# Designing an antibody against the phosphomevalonate dehydratase small subunit

The target is the small subunit of phosphomevalonate dehydratase from Methanococcoides burtonii.

Target sequence: MVTIKIECRTIARGVAEGEVLLSEDALSFLGNVDPKTGVVVDPGHAIYGECIRDKILVFPHGKGSTVGSYVIYQLKKNNVSPAAMINIDSEPIVAVGAIISDIPLVDRLDKDPFTIFKNGDRVKVDSTSGFVELMDR

Starting antibody Fv, with its heavy chain (HC) and light chain (LC) each numbered sequentially: VH: QVQLVQSGAEVKKPGASVKVSCKASGYTFTSGYMHWVRQAPGQGLEWMGRILPYSGETKYAPRLQDRVTMTRDTSTSTVYMELSSLRSEDTAVYYCARYYSIDRFYWGQGTTVTVSS VL: DVVMTQSPLSLPVTLGQPASISCKSSQSFVYSFEKRHLNWFQQRPGQSPRRLIYEASKRASGVPDRFSGSGSGTDFTLKISRVEAEDVGVYYCMQTISSPWTFGQGTRLEIK

Predicted complex (target, then binder):
Amino acid sequence: MVTIKIECRTIARGVAEGEVLLSEDALSFLGNVDPKTGVVVDPGHAIYGECIRDKILVFPHGKGSTVGSYVIYQLKKNNVSPAAMINIDSEPIVAVGAIISDIPLVDRLDKDPFTIFKNGDRVKVDSTSGFVELMDR
Amino acid sequence: QVQLVQSGAEVKKPGASVKVSCKASGYTFTSGYMHWVRQAPGQGLEWMGRILPYSGETKYAPRLQDRVTMTRDTSTSTVYMELSSLRSEDTAVYYCARYYSIDRFYWGQGTTVTVSS
Amino acid sequence: DVVMTQSPLSLPVTLGQPASISCKSSQSFVYSFEKRHLNWFQQRPGQSPRRLIYEASKRASGVPDRFSGSGSGTDFTLKISRVEAEDVGVYYCMQTISSPWTFGQGTRLEIK
């Protein structure tokens, strides 16, 4: 097994590993995600019908209501949260949600996450140390 | 359907500046980077840099970084590339390009910039 | 910077015959996450480039099956099984794993 290490900025500390789910659309946690199931329920969203539970969830940034931080917390309490999150550039709603929920969050990766990663890639997010590892099967 | 529509051809004198626009449609403008690539006559392609429309953050090729500025206007879904202190070697076709996922790569139609005295 | 070197730079081909274009990189692209960033583009006269191949070997949408890509490490090949008149143009290999993106010098394909 070979890995590539990608440096990043730490937003919410922690370490997690999982399968990448890429969302080309920005994510509104209040409107797009069911907090009971972790399923994306907005039919117009790029990842409609996908479950974010235990994924390394990659999306460009959050959008929408400031209540989104609380929805991220609900996802965690319901055991259906992502294992970690990666943004291109994080905004405060998702950042606060990740911190209060103990979900690792990084942004500003040295490489574009939407072109370096592919759906189903195995990735370790080491937000505490400030890097992401992409694993080659 | 993704479209990248660029501004028209320009003729400039050495020392002037040029600003090329690229209007995007068919996708969420703030999702991912826009790139600029140029091609001098009879030459290969040269990556100039990129901008993230969400934040306005840029990265430029080291060879051009002191003369190139990229900006955007989210209200019109348009990115701009400005190249200053033009020289005859800057004569080229300038392309905007979107590379958002490994399987999706789009080019604008190109903008010819001619620098001559 | 990753240097991409193409050969030949000029490729006259008889209609209906195969064509092969080589691209060598200064950086090794052995693993799948590296090869996913090896691309081939076609530029017809007067047009923008269009992508033919991504991930070293996958055809982009709408690209005819006579185009194929292969290779690993530092050596990559674009093949056209039977050249058609519409294939006239310049072909570029390109890497996107490192900034700046870099392109091969181009191979001009012409019908003799």
């Amino acid at each position: 097994m070979v890995t590539i290490k990608i440096e990043c900025r730490t937003i919410a500390r922690g370490v997690a590993e999982g399968e990448v789910l890429l969302s080309e659309d920005a994510l509104s946690f209040l409107g797009n995600v069911d907090p009971k199931t972790g399923v994306v329920v907005d039919p117009g969203h790029a990842i409609y019908g996908e479950c974010i539970r235990d994924k390394i969830l990659v999306f460009p940034h959050g959008k929408g209501s400031t209540v989104g931080s609380y929805v991220i917390y609900q996802l965690k309490k319901n055991n259906v949260s992502p294992a970690a999150m990666i943004n291109i550039d994080s905004e405060p709603i998702v950042a606060v949600g990740a911190i209060i929920s103990d979900i690792p969050l990084v942004d500003r990766l040295d490489k574009d996450p939407f072109t370096i990663f592919k759906n189903g890639d195995r990735v370790k997010v080491d937000s505490t140390s400030g890097f992401v590892e992409l694993m080659d099967r | 359907q993704v479209q990248l529509v660029q501004s028209g051809a320009e003729v400039k004198k050495p020392g002037a500046s040029v600003k090329v626009s690229c209007k995007a449609s068919g996708y969420t403008f703030t999702s991912g980077y826009m790139h600029w690539v140029r091609q001098a006559p009879g030459q290969g392609l040269e990556w100039m840099g990129r901008i993230l429309p969400y934040s306005g953050e840029t990265k430029y090729a080291p060879r051009l970084q002191d003369r190139v500025t990229m900006t955007r206007d989210t209200s019109t879904s348009t990115v701009y590339m400005e190249l200053s202190s033009l020289r005859s070697e800057d004569t080229a076709v300038y392309y905007c390009a979107r590379y958002y996922s490994i399987d999706r790569f789009y080019w604008g139609q190109g903008t010819t910039v001619t620098v001559s005295s | 910077d990753v240097v991409m070197t193409q050969s030949p730079l000029s490729l006259p081909v008889t209609l209906g015959q195969p064509a092969s274009i080589s691209c060598k990189s200064s950086q090794s692209f052995v693993y799948s996450f590296e090869k996913r960033h090896l691309n081939w583009f076609q530029q017809r006269p007067g047009q923008s480039p269009r992508r033919l191949i991504y991930e070293a070997s996958k055809r982009a949408s709408g690209v005819p099956d006579r185009f194929s890509g292969s290779g690993s490490g530092t050596d990559f090949t674009l093949k056209i099984s039977r050249v058609e008149a519409e294939d006239v143009g310049v072909y570029y290999c390109m890497q996107t794993i490192s900034s700046p993106w870099t392109f091969g010098q181009g191979t001009r394909l012409e019908i003799k």

All structures and outcomes here are computed, so read them as plausible predictions that no measurement has confirmed.

1. What happens when HC E57→K, LC F33→W, LC E55→D and LC I97→Q are combined? HC E57 has no steady partner, LC F33 rests on target V2, T3, I4, L134 and D136, LC E55 pairs with target K118, and LC I97 meets target K111 and I116. The variant scores below the start, which remains the working design. The tryptophan picks up target I116 as the glutamine leaves it, and hydrogen bonds to the target backbone at E24 and T115 disappear. No single change can be blamed.

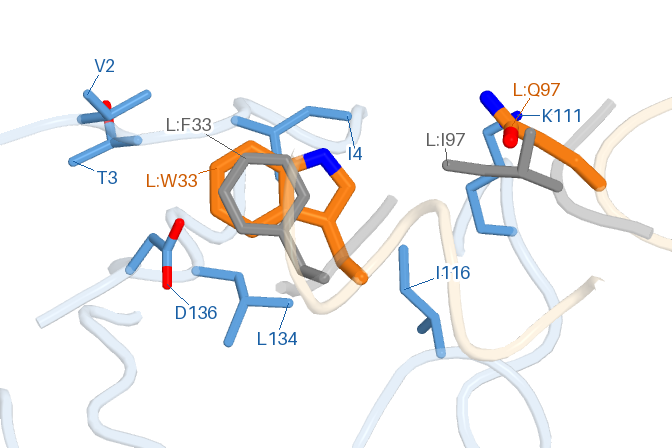
LC F33→W and LC I97→Q near target I4, K111, I116 and L134, with old side chains gray, new ones orange and target residues blue. Throughout, dashed lines are the polar contacts of just the one model drawn; only those that persist from model to model count as bonds in the text.

2. How do HC D103→E and LC H37→N fare? The aspartate has no lasting contact, while the histidine lies against target T115 and I116 and hydrogen-bonds to the T115 backbone. The predicted effect is positive, and both changes are kept. The asparagine bonds to both backbone and side chain of target T115, the glutamate grazes target K118, and HC I102 gains a backbone hydrogen bond with target F114. A closer fit along this helix may explain the gain, though neither change is tested alone.

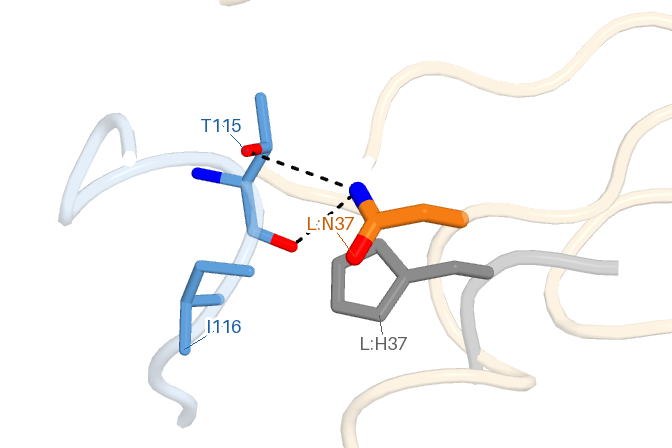
LC H37→N beside target T115 and I116.

3. Does LC I97→L matter, where CDR-L3 leans on target K111? It scores slightly above the working design and is carried forward. Leucine touches the same lysine, so the contacts do not explain the difference.

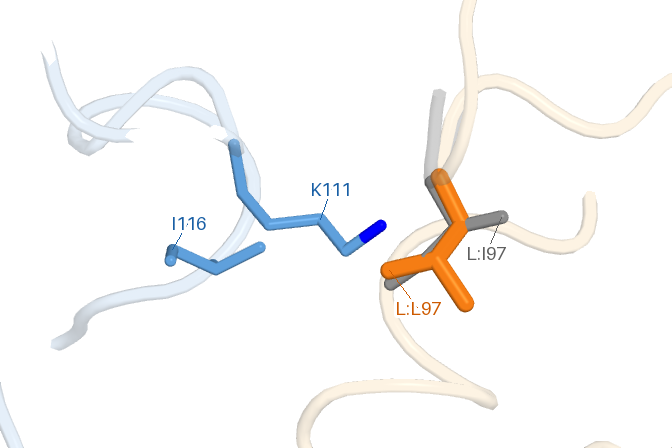
LC I97→L with target K111 and I116.

4. What about LC Y31→D, S32→E, F33→I and L97→I together? The tyrosine touches target V2 and D136, the serine hydrogen-bonds to D136, the phenylalanine covers target I4 and L134, and the leucine meets target K111. The predicted effect is negative, so the set is dropped. LC I33 keeps hydrophobic contacts, but the serine's bonds vanish and LC D31 sits close to acidic target D136. Charge repulsion is a plausible contributor.

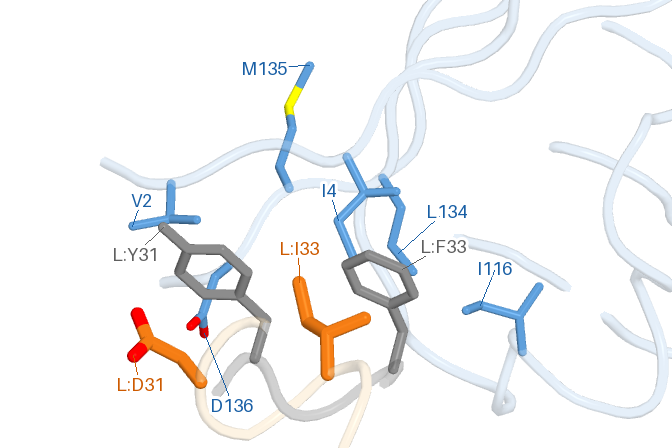
LC F33→I and LC Y31→D among target V2, I4, L134 and D136.

5. What does LC S32→E do on its own? This CDR-L1 serine holds target D136 through both its backbone and its hydroxyl. The variant scores below the working design, and serine stays. Glutamate finds no steady partner, and hydrogen bonds to target H61, D89 and T115 are lost elsewhere. Replacing a small hydrogen-bond donor with a carboxylate probably drives the loop away from the aspartate.

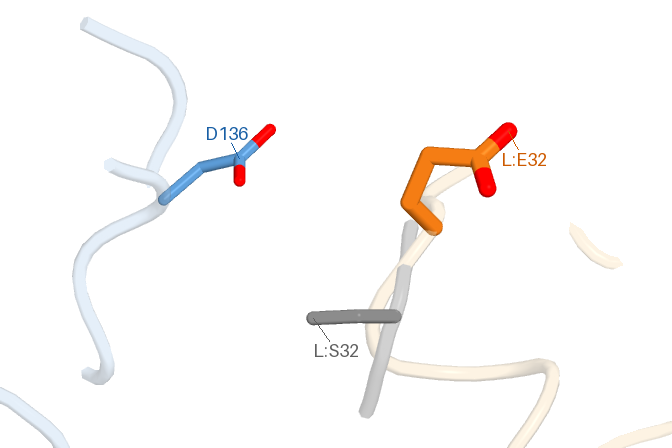
LC S32→E next to target D136.

6. How does the design respond to HC Y100→L, HC S101→T, LC V30→L and LC F33→A? HC Y100 only brushes target E24 and F114, HC S101 hydrogen-bonds to that glutamate, LC V30 has no stable contact, and LC F33 sits on target I4 and L134. The predicted effect is slightly positive, and all four join the working design. Both new HC residues skim the target, LC L30 stays clear of it, and the alanine retains only target L134. These thinner contacts offer no explanation for the gain, but they suggest the ring at LC 33 is dispensable.

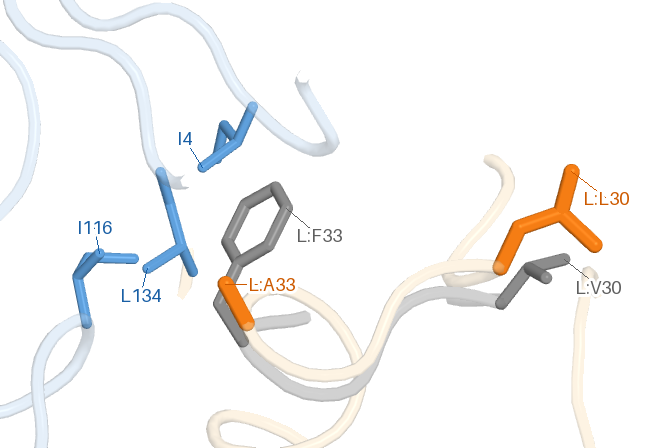
LC F33→A and LC V30→L, shown with target I4, I116 and L134.

7. What follows from HC Y99→E, where a CDR-H3 tyrosine lies against target T115? The result scores below the working design and is set aside. Glutamate still reaches the threonine, but HC I102 loses its bond to target F114 and LC N37 loses part of its hold on target T115. The broad, uncharged ring may seat this helix better than a flexible acid, which is costly to pull out of water.

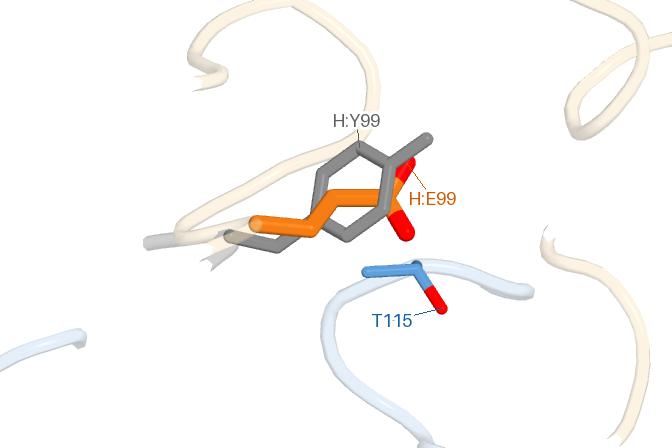
HC Y99→E at target T115.

8. What comes of pairing HC Y33→I with LC R36→E? The tyrosine contacts target I88 and D112, while the arginine forms a salt bridge with target D121, bonds to the I116 backbone and touches K118. The predicted effect is about neutral, and neither is adopted. Isoleucine keeps the tyrosine's partners, and glutamate forms salt bridges with target K118 and R137. With both charges available on this patch, one set of pairings may simply replace another.

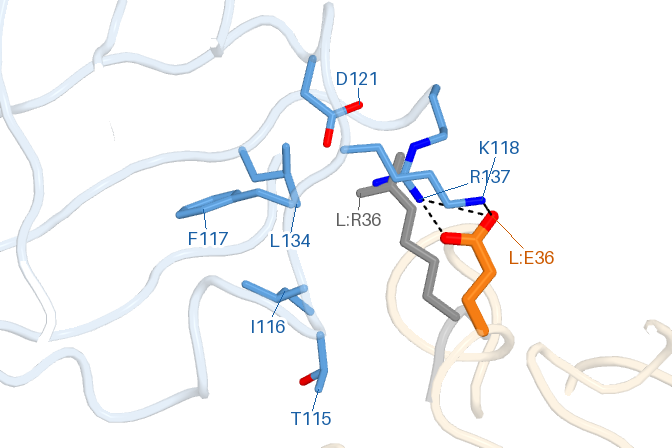
LC R36→E among target I116, K118, D121 and R137.

9. How does HC I102→H play out? This CDR-H3 isoleucine nestles against target T115 and K118, its backbone bonded to that of target F114. Here the predicted effect is negative, so isoleucine remains. Histidine touches the same two neighbors but bonds to the target T115 backbone instead, and HC S31 leaves target P60. The flat, polar ring may shift how the loop sits on the helix.

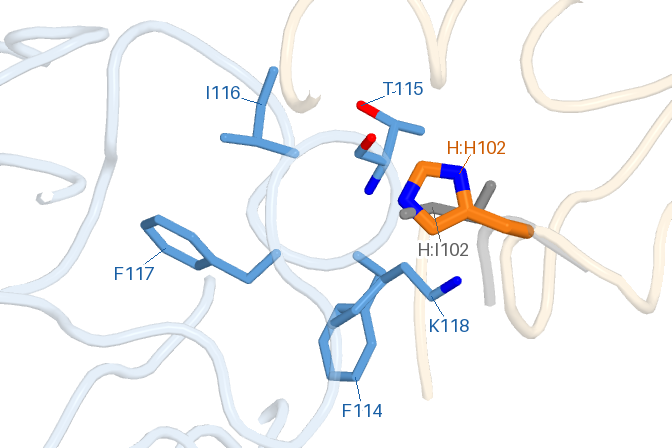
HC I102→H along target residues F114 to K118.

10. Where do HC L100→Y, LC A33→F, LC N37→Q and LC S99→T lead? The leucine grazes target E24 and F114, the alanine touches target L134, the asparagine bonds twice to target T115, and the serine has no regular partner. The variant scores about level with the working design and is not kept. Phenylalanine adds contact with target I4 and D136, while glutamine gives up the bond to the threonine's side chain. These effects may cancel, or each may be small.

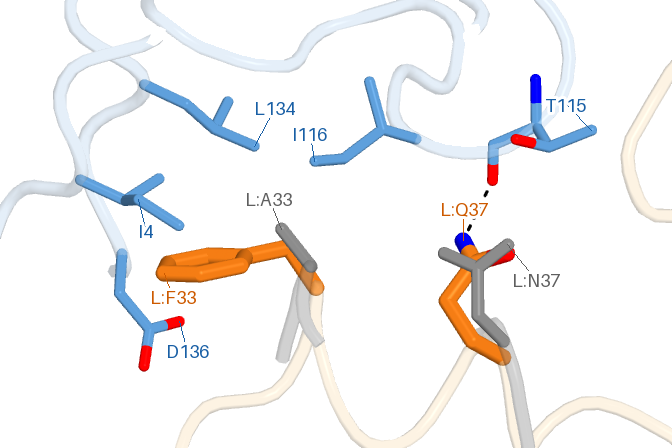
LC A33→F and LC N37→Q with target I4, T115, L134 and D136.

11. Does size matter in HC S31→Y, where a CDR-H1 serine touches target P60? The predicted effect is close to nil, and serine is retained. Tyrosine spreads over target D25, A26, P60 and H61 and hydrogen-bonds to K63. However, HC T30 loses a bond to target H61 and HC I102 loses its bond to target F114, which may offset the added surface.

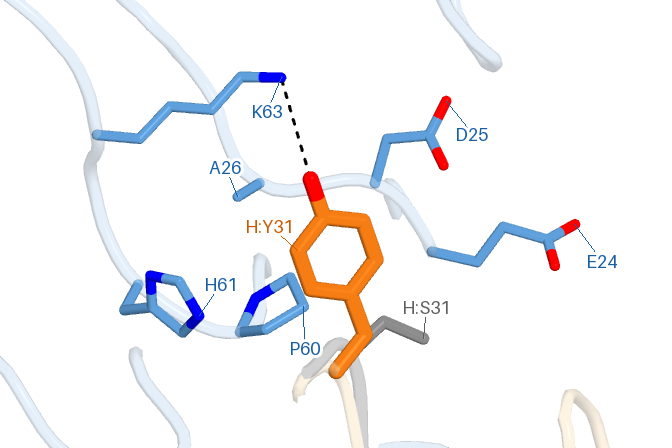
HC S31→Y near target D25, A26, P60, H61 and K63.

12. What does the charge reversal HC E57→R bring to a CDR-H2 position with no steady target contact? It scores slightly above the working design and is adopted. Arginine forms a salt bridge with target D89 and lies against target R108. The new ion pair probably supplies the gain, tempered by the nearby positive charge. Lysine made no such contact in round 1, albeit alongside other changes, so arginine's reach may matter.

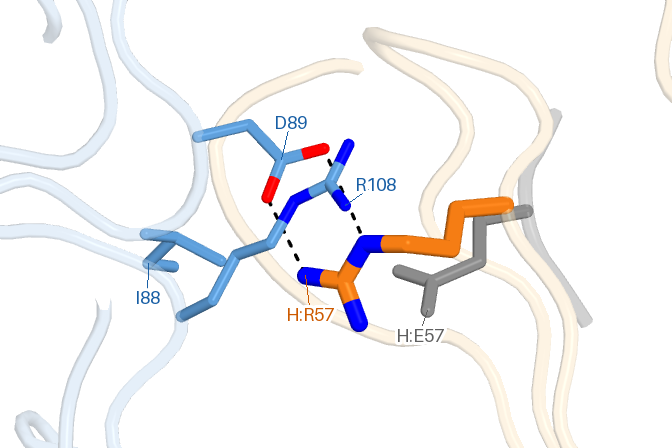
HC E57→R beside target I88, D89 and R108.

13. What happens when LC N37→G removes the side chain that hydrogen-bonds to target T115? The two versions score about the same, and the working design keeps asparagine. Glycine makes no lasting target contact, so those bonds seem to be worth little on balance. The gain in round 2 may therefore have come from removing histidine or from HC D103→E.

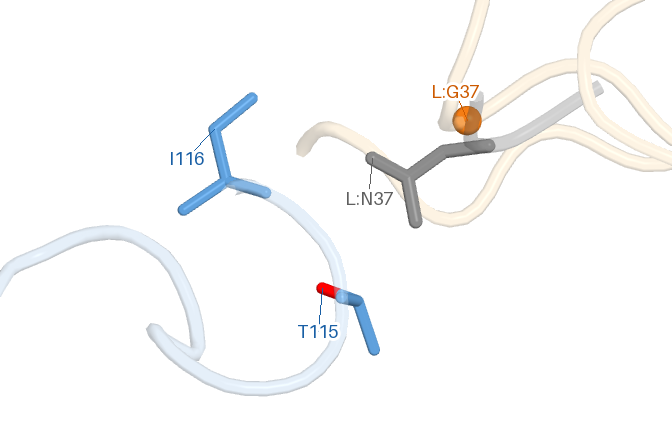
LC N37→G near target T115 and I116.

14. How do LC N37→Y and LC E55→D work together? The asparagine is bonded to target T115, and the CDR-L2 glutamate pairs with target K118. Their predicted effect is negative, and both are discarded. Tyrosine contacts target I4 and I116 instead, aspartate preserves the salt bridge, and CDR-H1 loses packing against target P60 and H61. The bulky ring may nudge the antibody out of position, though the shorter acid, also present in round 1, could contribute.

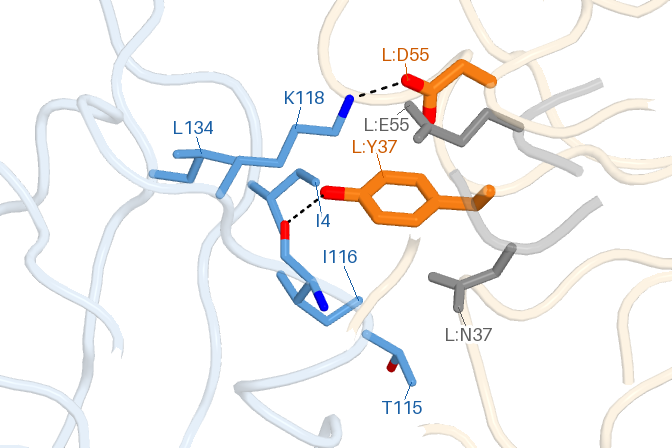
LC N37→Y and LC E55→D around target I4, T115, I116 and K118.

15. What is the result of HC I102→L with LC E34→G, K35→S and N37→S? The isoleucine engages target F114, T115 and K118, the glutamate brushes target I4, the lysine has no fixed partner, and the asparagine holds target T115. This set scores below the working design and goes no further. Leucine reproduces the isoleucine's contacts, while LC S37 only skims the helix. Since glycine was tolerated at LC 37, the cause may lie in altered CDR-L1 flexibility or leucine's shape, but the contacts do not settle it.

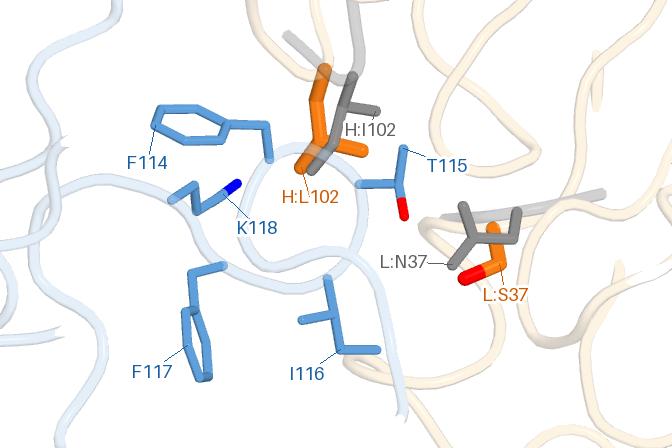
HC I102→L and LC N37→S along target residues F114 to K118.

16. What does HC R104→Y do in CDR-H3, where arginine forms a salt bridge with target E24? The predicted effect is strongly negative, and arginine stays. The antibody can no longer be placed on the target with confidence, so no new contacts can be described. Tyrosine cannot supply the positive charge, which suggests that the ion pair anchors the interface, although arginine may also support the loop's shape.

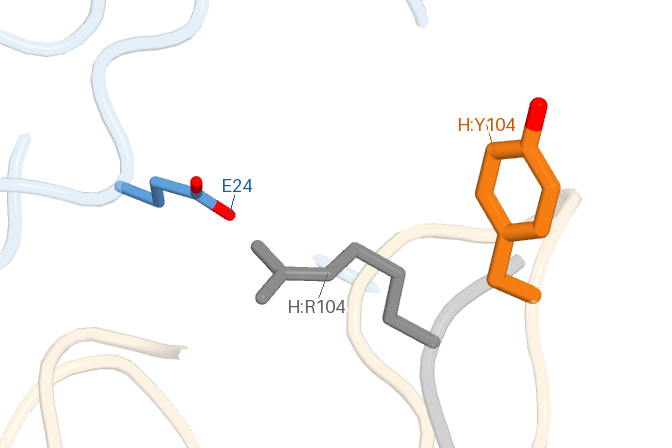
HC R104→Y with target E24.

17. How do HC Y54→L, HC T101→S, LC A33→Y and LC L97→I add up? HC Y54 covers target H61, D89 and E91, and the other three touch target E24, L134 and K111 respectively. The combination scores below the working design and is left out. Serine hydrogen-bonds to target E24 and the new tyrosine reaches more surface, but HC L54 misses target E91, and LC Y31 and S32 lose contacts with target D136. Those losses may outweigh the gains, with no one change clearly responsible.

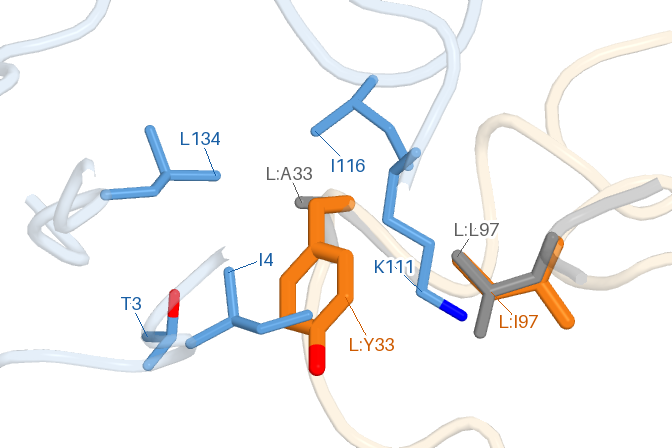
LC A33→Y and LC L97→I among target T3, I4, K111, I116 and L134.

The best design is the one reached in round 12, which scores far above the start and has a confidently predicted interface. It carries HC E57→R, Y100→L, S101→T and D103→E, together with LC V30→L, F33→A, H37→N and I97→L.

Final sequence: VH: QVQLVQSGAEVKKPGASVKVSCKASGYTFTSGYMHWVRQAPGQGLEWMGRILPYSGRTKYAPRLQDRVTMTRDTSTSTVYMELSSLRSEDTAVYYCARYLTIERFYWGQGTTVTVSS VL: DVVMTQSPLSLPVTLGQPASISCKSSQSFLYSAEKRNLNWFQQRPGQSPRRLIYEASKRASGVPDRFSGSGSGTDFTLKISRVEAEDVGVYYCMQTLSSPWTFGQGTRLEIK

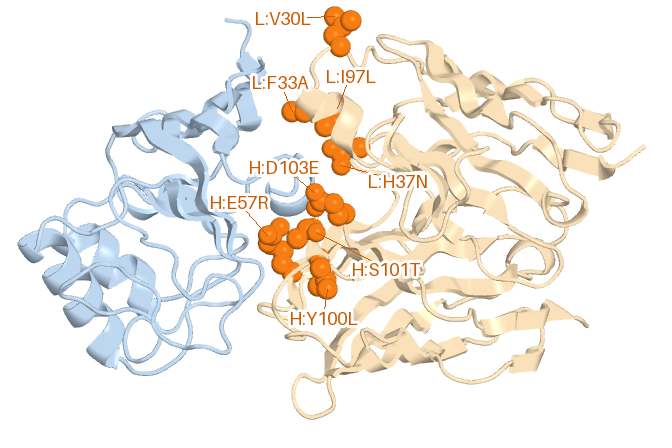
The final complex, with the target pale blue, the antibody pale orange and side chains that differ from the start as orange spheres.

What does this target want from a binder? The predictions favor positive charges and hydrogen-bond donors facing its acidic residues. The clearest case is arginine at HC 104 opposite target E24, followed by a small serine at LC 32 for target D136 and, more modestly, arginine at HC 57 for target D89. Against the target helix around T115, they favor tyrosine at HC 99 and isoleucine at HC 102. Leucine has a slight edge at LC 97, by target K111. HC Y54 and LC E55 also look worth keeping, though they were only changed in combinations.

Other positions appear more forgiving: LC 33 can be as small as alanine, LC 37 accepts asparagine or glycine, and extra surface at HC 31 brings no predicted benefit. The predictions argue against glutamate at LC 32 or HC 99, histidine at HC 102, possibly a bulky ring at LC 37, and above all giving up the arginine that faces target E24.